Stepwise mutation of an antibody Fv against a Campylobacter ABM domain

The starting design was an antibody Fv for which modelling found no reliable placement on its target, an ABM domain-containing protein from an unclassified Campylobacter. All structures and effects on binding described here were computed, not measured.

Target sequence: MNEQISIVVITKPVNSDIKVVKEVIEKAVNSAFNEAGTLMYEWSINGDELHVIERYKDKEAVLAHIKNLASLVEELPKLGVTSKFYIYGEVGDEVKKLLEPRGAVFMSKIGGFIK

Starting design: VH: QVQLQESGPGLVKPSETLSLTCTVSGGSIIGFSDYLGWIRQPPGKGLEWIGSILNGGRTYYNPSLKSRVTISVDTSKNQFSLKMNSMTAADTAVYYCARIFFFFVLDDNRLAAIESMYWGQGTLVTVSS VL: QSALTQPPSVSGAPGQRVAISCTGSSAYIGEGGFVHWYQQLPRTAPKLLIYGNDFRPSGVPDRFSGSQSGTSASLVITGLQPEDEADYFCQSYDYDIDIRVFGTGTKVTVL

Predicted complex (target, then binder):
Amino acid sequence: MNEQISIVVITKPVNSDIKVVKEVIEKAVNSAFNEAGTLMYEWSINGDELHVIERYKDKEAVLAHIKNLASLVEELPKLGVTSKFYIYGEVGDEVKKLLEPRGAVFMSKIGGFIK
Amino acid sequence: QVQLQESGPGLVKPSETLSLTCTVSGGSIIGFSDYLGWIRQPPGKGLEWIGSILNGGRTYYNPSLKSRVTISVDTSKNQFSLKMNSMTAADTAVYYCARIFFFFVLDDNRLAAIESMYWGQGTLVTVSS
Amino acid sequence: QSALTQPPSVSGAPGQRVAISCTGSSAYIGEGGFVHWYQQLPRTAPKLLIYGNDFRPSGVPDRFSGSQSGTSASLVITGLQPEDEADYFCQSYDYDIDIRVFGTGTKVTVL
């Protein structure tokens, strides 16, 4: 059926300098752009609230994205502290085992479609 | 940059409770996935993890210390703290607070979380009569 | 007893290579875990040197490298410098039971 996975991550910035935030996001976007199964990767900001909205072809694409985060291990902490992250779709037990103890919220679909 | 600084008494009497505070500057400790931790090092000896707290309040403690330790967060003051009951001379150590990042890697087809620690400057606590 | 064991000391002359081993169970090294390395200069806090077995943070000289094989991890310092004289600790995490452990520590002496 629908195998696509969506993820929303909300971060409180630790660095008020927007130039630093934009530089880190640019690196993250460039890395994600090269991921074949990453369908959407959009960053937005409102005041001290930084959002990334992500969409993946399937759970394997989520794993591929996670693998690529290793290249950003020094950069992502500069953005701030993740305050919330929400996972929409079936990501598989291995991802759930890692993320649920760390506060990920796994949302159940109750309606809607993806064309 | 985020910085951490320990504060609290340098001297504690035997059987009393140690109370230490870690102040985070250059950023907020309000975050869902950030771990904040305490580590200690007796003089001339190795490092011992005491415990950690996820910024949703979930705590993880070293089993050997769990019965005497409480870690808590005060988000209004950008601080987290350590309380350790029933102090003895063996608890004399430098106490460090730390910010713990995690990120995921795929290594040999295993999905795993890597955690790394960034440390405060440390504060010596002596337990003496 | 510590879950991660290191030699108490190693030494070398400037320019030489030294290696520090870290051994433990498969819960911490290899199948179950990643090994991180911290350098502790005298009277200072530990500093992250290597993470995830073999990744080097920016700002750490490339003469430091890490590796893992079986239930053993290794930190190698090539081109040994006087400022490398310090204590070195490996560290790992067992996320099945949420326990973090440090190795016994190794003092590196530059002769």
């Amino acid at each position: 059926m629908n195998e696509q996975i969506s993820i929303v991550v909300i971060t409180k910035p630790v660095n008020s300098d927007i130039k630093v935030v934009k530089e880190v996001i640019e690196k993250a976007v460039n890395s994600a752009f090269n991921e074949a199964g990453t369908l959407m990767y959009e960053w937005s900001i409102n005041g001290d609230e930084l959002h990334v909205i992500e969409r993946y072809k399937d759970k394997e694409a989520v794993l591929a994205h996670i693998k690529n985060l290793a290249s950003l291990v020094e950069e992502l902490p500069k953005l701030g502290v993740t305050s919330k992250f929400y996972i929409y779709g079936e990501v598989g037990d291995e991802v759930k085992k890692l993320l649920e103890p760390r506060g990920a919220v796994f949302m159940s679909k109750i309606g809607g479609f993806i064309k | 940059q985020v910085q951490l600084q320990e504060s609290g008494p340098g001297l504690v009497k035997p059987s009393e409770t140690l109370s230490l505070t870690c102040t985070v500057s250059g950023g907020s400790i309000i975050g869902f996935s950030d771990y904040l931790g305490w580590i200690r090092q007796p003089p001339g000896k190795g490092l011992e993890w005491i415990g950690s707290i996820l910024n949703g309040g979930r705590t993880y403690y070293n089993p050997s210390l769990k019965s005497r330790v409480t870690i808590s967060v005060d988000t209004s003051k950008n601080q987290f703290s350590l309380k350790m009951n029933s102090m003895t001379a063996a608890d004399t150590a430098v106490y460090y607070c730390a910010r713990i990042f995690f990120f995921f890697v795929l290594d040999d087809n295993r999905l795993a979380a890597i955690e790394s620690m960034y440390w405060g400057q440390g504060t010596l606590v002596t337990v003496s009569s | 007893q510590s879950a991660l064991t290191q030699p108490p000391s190693v030494s070398g002359a400037p320019g030489q290579r030294v290696a520090i081993s870290c051994t433990g169970s498969s819960a911490y090294i290899g199948e179950g875990g990643f090994v991180h390395w911290y350098q502790q200069l005298p009277r200072t806090a530990p500093k992250l040197l290597i993470y995830g077995n073999d990744f080097r943070p920016s700002g750490v000289p490339d003469r430091f490298s890490g590796s893992q094989s079986g239930t053993s991890a290794s930190l190698v310092i090539t081109g040994l410098q006087p400022e490398d004289e310090a204590d070195y600790f490996c560290q790992s995490y067992d996320y099945d039971i949420d326990i973090r452990v440090f190795g016994t520590g190794t003092k590196v002496t530059v002769l």

Residues are numbered sequentially along each chain, not by an antibody scheme. Those of the binder are marked heavy or light, and the rest belong to the target.

Round 1 changed I to F at heavy position 30, in CDR-H1, and F to N at heavy position 104, in CDR-H3. Neither original residue had assignable contacts. Predicted affinity stood below that of the start, which remained the working design. The variant could not be placed either, so contacts offered no explanation.

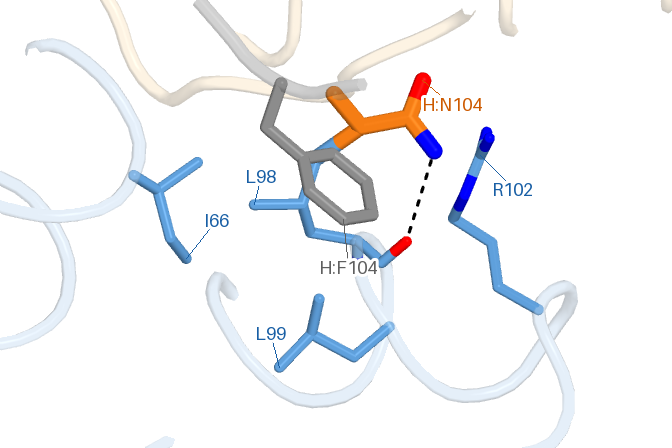
F to N at heavy position 104, with the old side chain gray, the new one orange, and target I66, L98, L99 and R102 blue. Throughout, dashed lines are the polar contacts of just the one model drawn; the text counts only contacts that most of the models share.

Round 2 changed S to P at heavy position 28, a CDR-H1 site whose partners were likewise unknown. Following this mutation, the Fv was predicted to bind about as strongly as before. Its placement stayed uncertain, and the mutation was not kept.

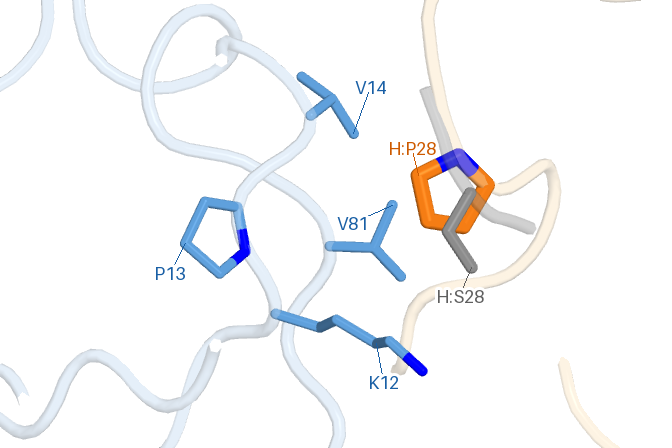
S to P at heavy position 28, with target K12, P13, V14 and V81.

Round 3 changed F to L at heavy position 104, still without defined contacts. Against the working design, the predicted advantage went to the variant, which replaced it. The Fv now had a credible placement, with heavy L104 against I66, L98 and L99. This helical, hydrophobic patch probably suited a compact aliphatic side chain better than a bulky ring or a polar amide.

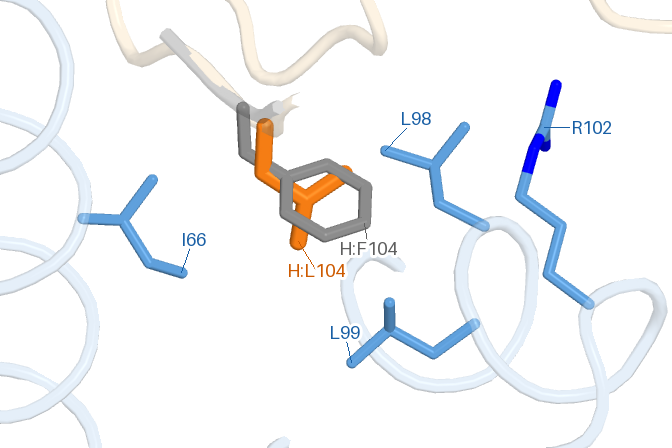
F to L at heavy position 104, with target I66, L98, L99 and R102.

Round 4 combined S to P at heavy position 28 with A to L at heavy position 113, in CDR-H3. The serine had only grazed V14 and V81, and the alanine L98 and R102. Computed affinity rose above that of the working design, and both mutations were kept. Heavy P28 rested on V81 and heavy L113 on L98 and R102. Nearby, heavy F32 gained A104 and heavy F103 gained P77, although heavy F102 lost L99. Fuller nonpolar packing plausibly helped, but neither mutation was isolated in this background.

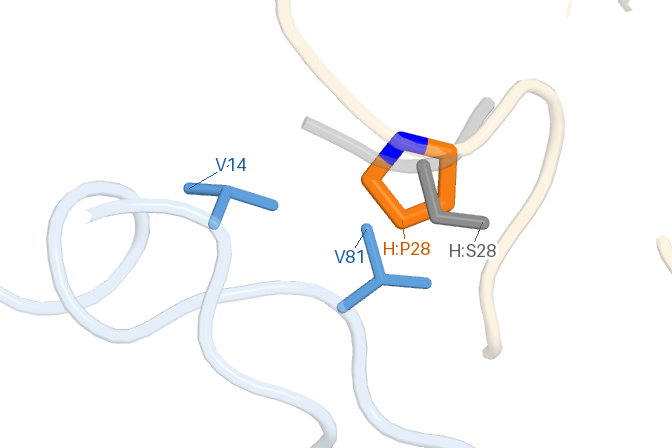
S to P at heavy position 28, with target V14 and V81.

Round 5 changed F to I at heavy position 32 and F to A at heavy position 101. Heavy F32 had made a backbone hydrogen bond with T82 and lain against T82, F85, L99, R102, G103 and A104, while heavy F101 covered P77. The Fv was predicted to bind more weakly, and the pair was dropped. Heavy I32 kept the hydrogen bond but packed only against S83 and G103, and heavy A101 scarcely reached P77. Lost aromatic surface at either site could have been responsible.

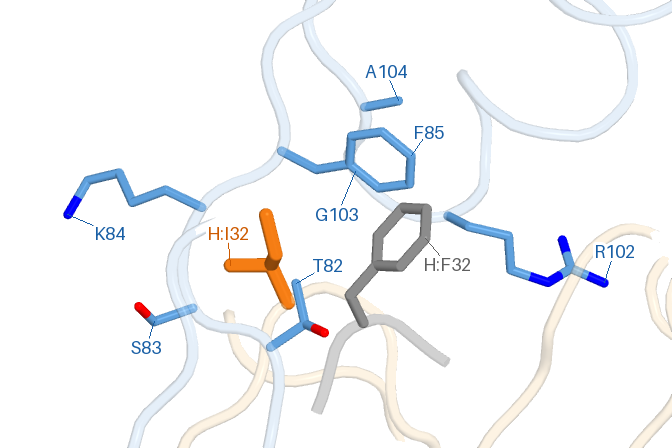
F to I at heavy position 32, with target T82 to F85 and R102 to A104.

Round 6 changed G to Y at heavy position 31 and S to R at light position 58. The glycine had brushed V81 and T82, and the serine had hydrogen-bonded to E74 through both backbone and side chain. The prediction favored the working design by a wide margin. The variant had no dependable placement, perhaps because tyrosine crowded the target strand or arginine disrupted the bonds to E74.

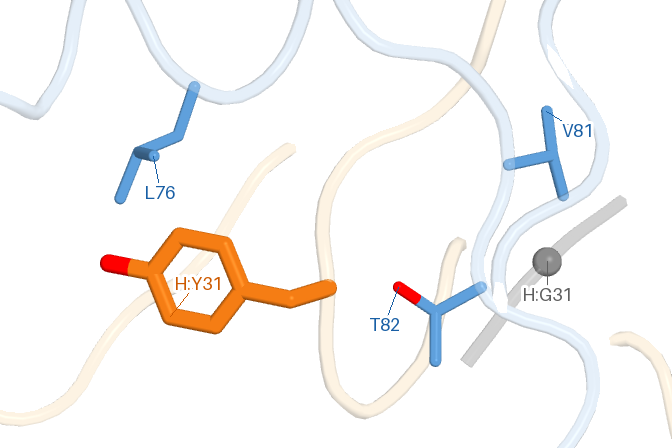
G to Y at heavy position 31, laid onto the earlier pose, with target L76, V81 and T82.

Round 7 changed Y to F at heavy position 35 and L to F at heavy position 111. The tyrosine had only skimmed R102, whereas the leucine sat among L63, I66, E94, V95 and L98. Modelled affinity fell below that of the working design, and both were discarded. The placement again became uncertain. The new ring may have been too large for the leucine's site, though the lost hydroxyl could also have mattered.

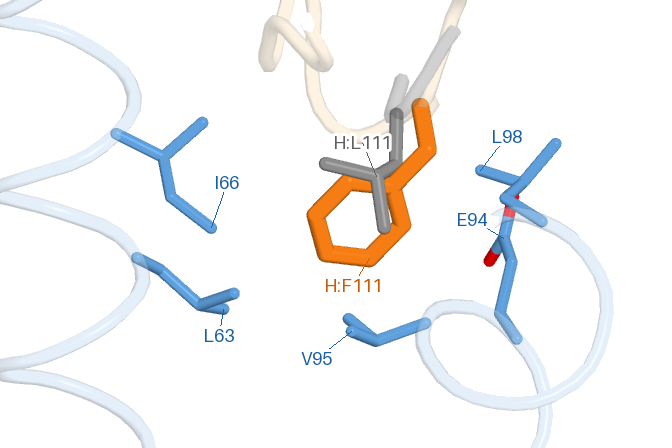
L to F at heavy position 111, with target L63, I66, E94, V95 and L98.

Round 8 changed S to L at heavy position 116 and Y to I at light position 95, neither previously in stable contact with the target. Following these mutations, the Fv was expected to bind more strongly, and both were carried forward. Light I95 now packed against L98, which heavy L113 relinquished, while heavy L116 made no lasting contact. The new hydrophobic contact was a plausible cause, but an indirect effect of heavy L116 could not be excluded.

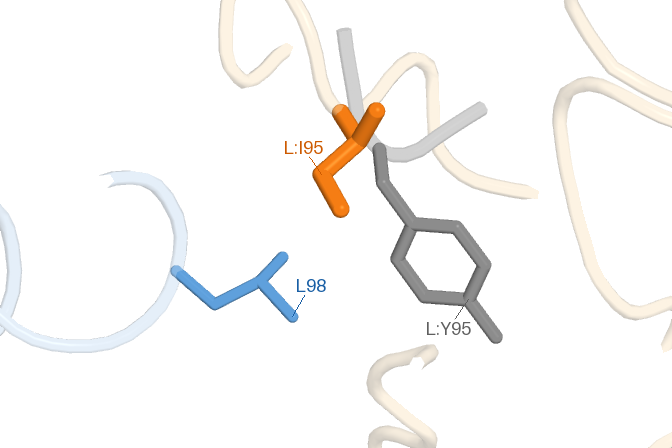
Y to I at light position 95, with target L98.

Round 9 changed F to L at heavy position 32 and Y to S at heavy position 35, replacing the ring that spanned F85 and L99 and a marginal neighbor of R102. The computed comparison was roughly a tie, and the working design stayed. Heavy L32 kept the backbone bond and lay along T82, S83, K84 and G103, while heavy S35 had no stable partner. Light F55 gained A70, but light I95 lost L98 and light D96 its salt bridge to K97. The contacts did not readily explain the tie.

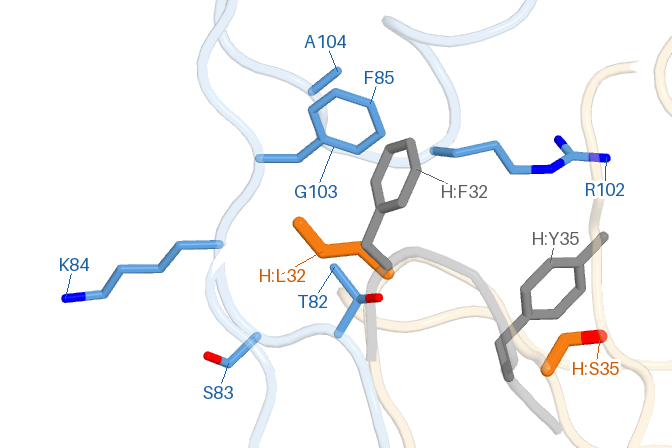
F to L at heavy position 32 and Y to S at heavy position 35, with target T82 to F85 and R102 to A104.

Round 10 changed L to V at heavy position 111, where leucine had linked L63 and I66 to E94, V95 and L98. Predicted affinity stood about level with that of the working design, so leucine was retained. Valine gave up L63 and I66 but held the rest, suggesting that the site tolerated a smaller aliphatic residue.

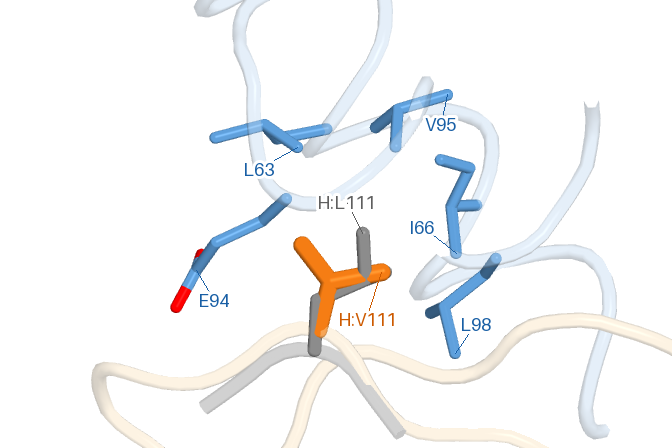
L to V at heavy position 111, with target L63, I66, E94, V95 and L98.

Round 11 changed S to D at heavy position 33, which had lightly touched T82. The Fv was predicted to bind about as strongly as before, and the mutation was set aside. Aspartate remained just as peripheral, which probably explained its neutrality, although heavy D34 lost V81.

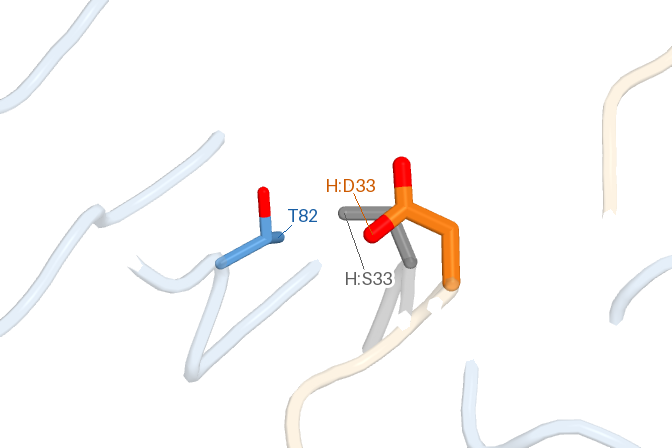
S to D at heavy position 33, with target T82.

Round 12 changed L to M at heavy position 106, which had contacted L63 and K67, and L to W at heavy position 111, seated among L63, I66, E94, V95 and L98. The working design held a large predicted advantage and was retained. Heavy M106 lost K67, heavy W111 lost L98, and heavy D34 lost V81. As in round 7, an aromatic residue at heavy position 111 may have fitted poorly, though methionine could have shared the blame.

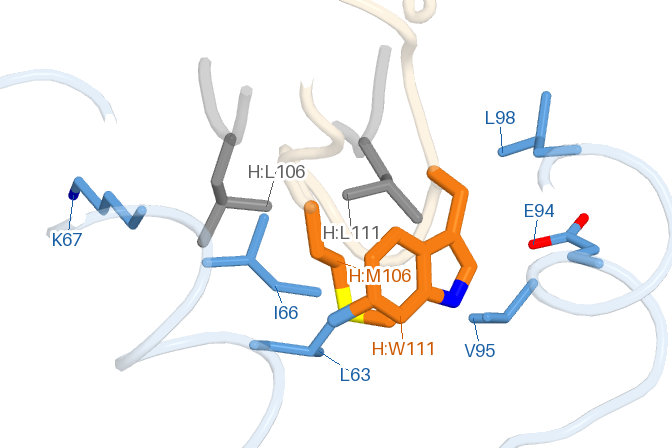
L to W at heavy position 111 and L to M at heavy position 106, with target L63, I66, K67, E94, V95 and L98.

Round 13 changed F to M at heavy position 32, removing the ring beside F85 and L99, and L to D at heavy position 113, which had leaned on R102. Computed affinity stood below that of the working design, and neither was kept. Heavy M32 retained the backbone bond but packed only against S83. Heavy D113 formed a salt bridge with R102 while light D98 lost its own, so the added charge seemingly just exchanged one partner for another.

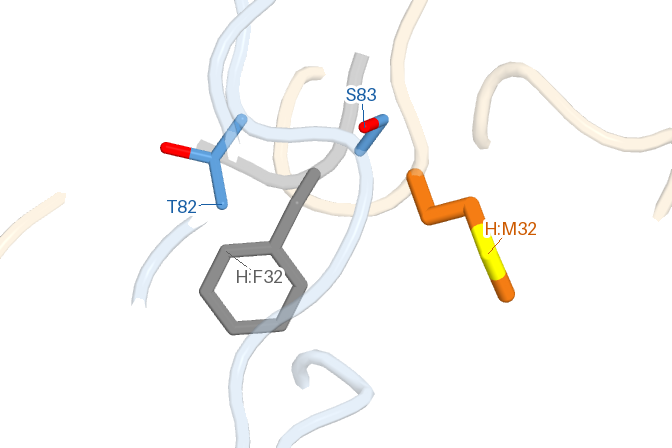
F to M at heavy position 32, with the old binder laid onto the new pose beside target T82 and S83.

Round 14 changed L to F at heavy position 106, the neighbor of L63 and K67. Following this mutation, the Fv was predicted to bind more strongly, and it became the working design. Heavy F106 kept those contacts and added I66, probably because its ring covered more of the helix's nonpolar face.

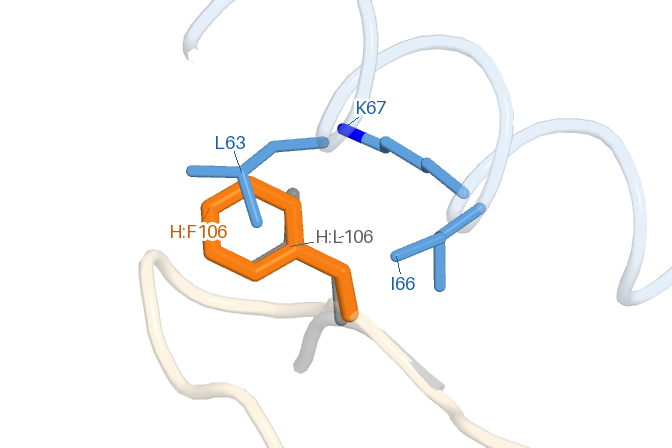
L to F at heavy position 106, with target L63, I66 and K67.

Round 15 paired S to D at heavy position 33, at the fringe of T82, with I to L at heavy position 114, which had no persistent contact. The predicted advantage lay with the working design, which stayed. Heavy D33 now hydrogen-bonded to T82 and heavy L114 remained unengaged, while heavy D34 lost V81 and heavy F102 lost a contact with L99 that it had regained. Since aspartate alone had earlier been neutral, heavy L114 may have disturbed CDR-H3, but it was not tested separately.

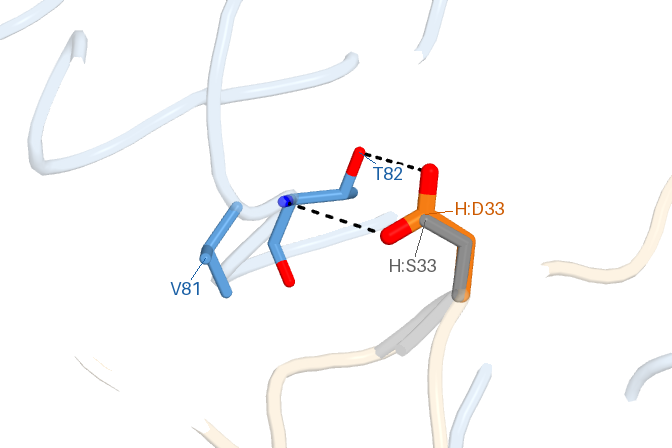
S to D at heavy position 33, with target V81 and T82.

Round 16 changed F to W at heavy position 32, whose contacts ran from T82 and F85 across to A104, and V to S at heavy position 105, which had grazed I66. Modelled affinity fell below that of the working design, and the pair was rejected. Heavy W32 lost G103 and A104, heavy S105 still only grazed I66, and heavy F102 lost L99. Either an oversized ring or added polarity near the hydrophobic patch might have been the cause.

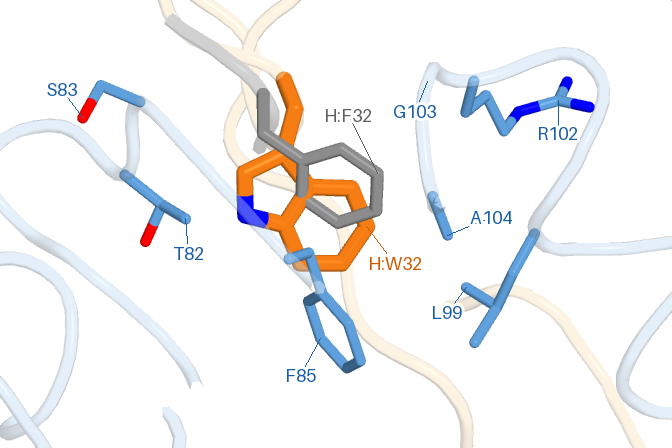
F to W at heavy position 32, with target T82, F85, L99 and R102 to A104.

Round 17 changed F to L at heavy position 102, which had lain against L99 and R102. The Fv was then predicted to bind more weakly, and phenylalanine was kept. Leucine lost L99 and hardly reached R102, suggesting that the ring was needed to span them.

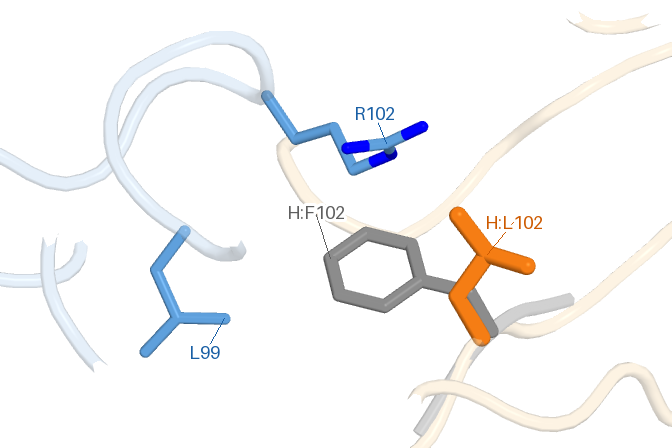
F to L at heavy position 102, with target L99 and R102.

The best design was therefore that of round 14, carrying heavy P28, L104, F106, L113 and L116 and light I95. Its predicted binding was far better than that of the start, although its interface was modelled with only moderate confidence.

Final design: VH: QVQLQESGPGLVKPSETLSLTCTVSGGPIIGFSDYLGWIRQPPGKGLEWIGSILNGGRTYYNPSLKSRVTISVDTSKNQFSLKMNSMTAADTAVYYCARIFFFLVFDDNRLALIELMYWGQGTLVTVSS VL: QSALTQPPSVSGAPGQRVAISCTGSSAYIGEGGFVHWYQQLPRTAPKLLIYGNDFRPSGVPDRFSGSQSGTSASLVITGLQPEDEADYFCQSYDIDIDIRVFGTGTKVTVL

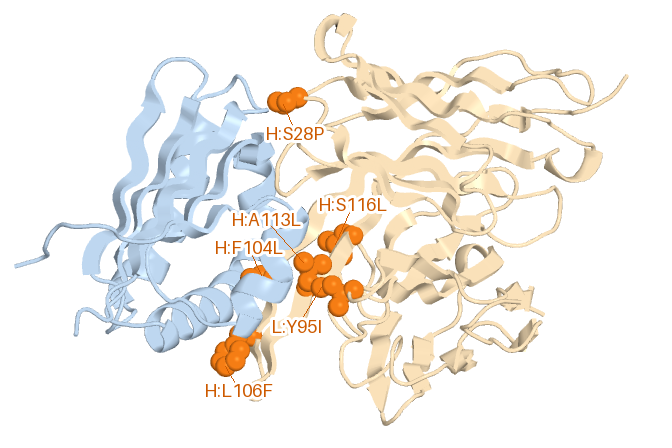
The final complex, with the target pale blue, the binder pale orange and side chains that differ from the start as orange spheres.

Overall, the predictions favored hydrophobic coverage of the helical surface formed by L63, I66, V95, L98 and L99. The clearest evidence supported leucine at heavy position 104 and phenylalanine at heavy positions 102 and 106, with leucine or valine at heavy position 111. Proline at heavy position 28, leucine at heavy positions 113 and 116 and isoleucine at light position 95 were favored only as members of pairs. Heavy position 32 bonded to the T82 backbone with every side chain tried; phenylalanine packed most widely there, although a variant with leucine tied. Around this core, light S58 hydrogen-bonded to E74, light D96 paired with K97, and heavy E115 and light D98 paired with R102. With less certainty, because the mutations came in pairs, the predictions argued against aromatic bulk at heavy positions 31 and 111, a polar residue at heavy position 104, arginine at light position 58 and a further acid aimed at R102.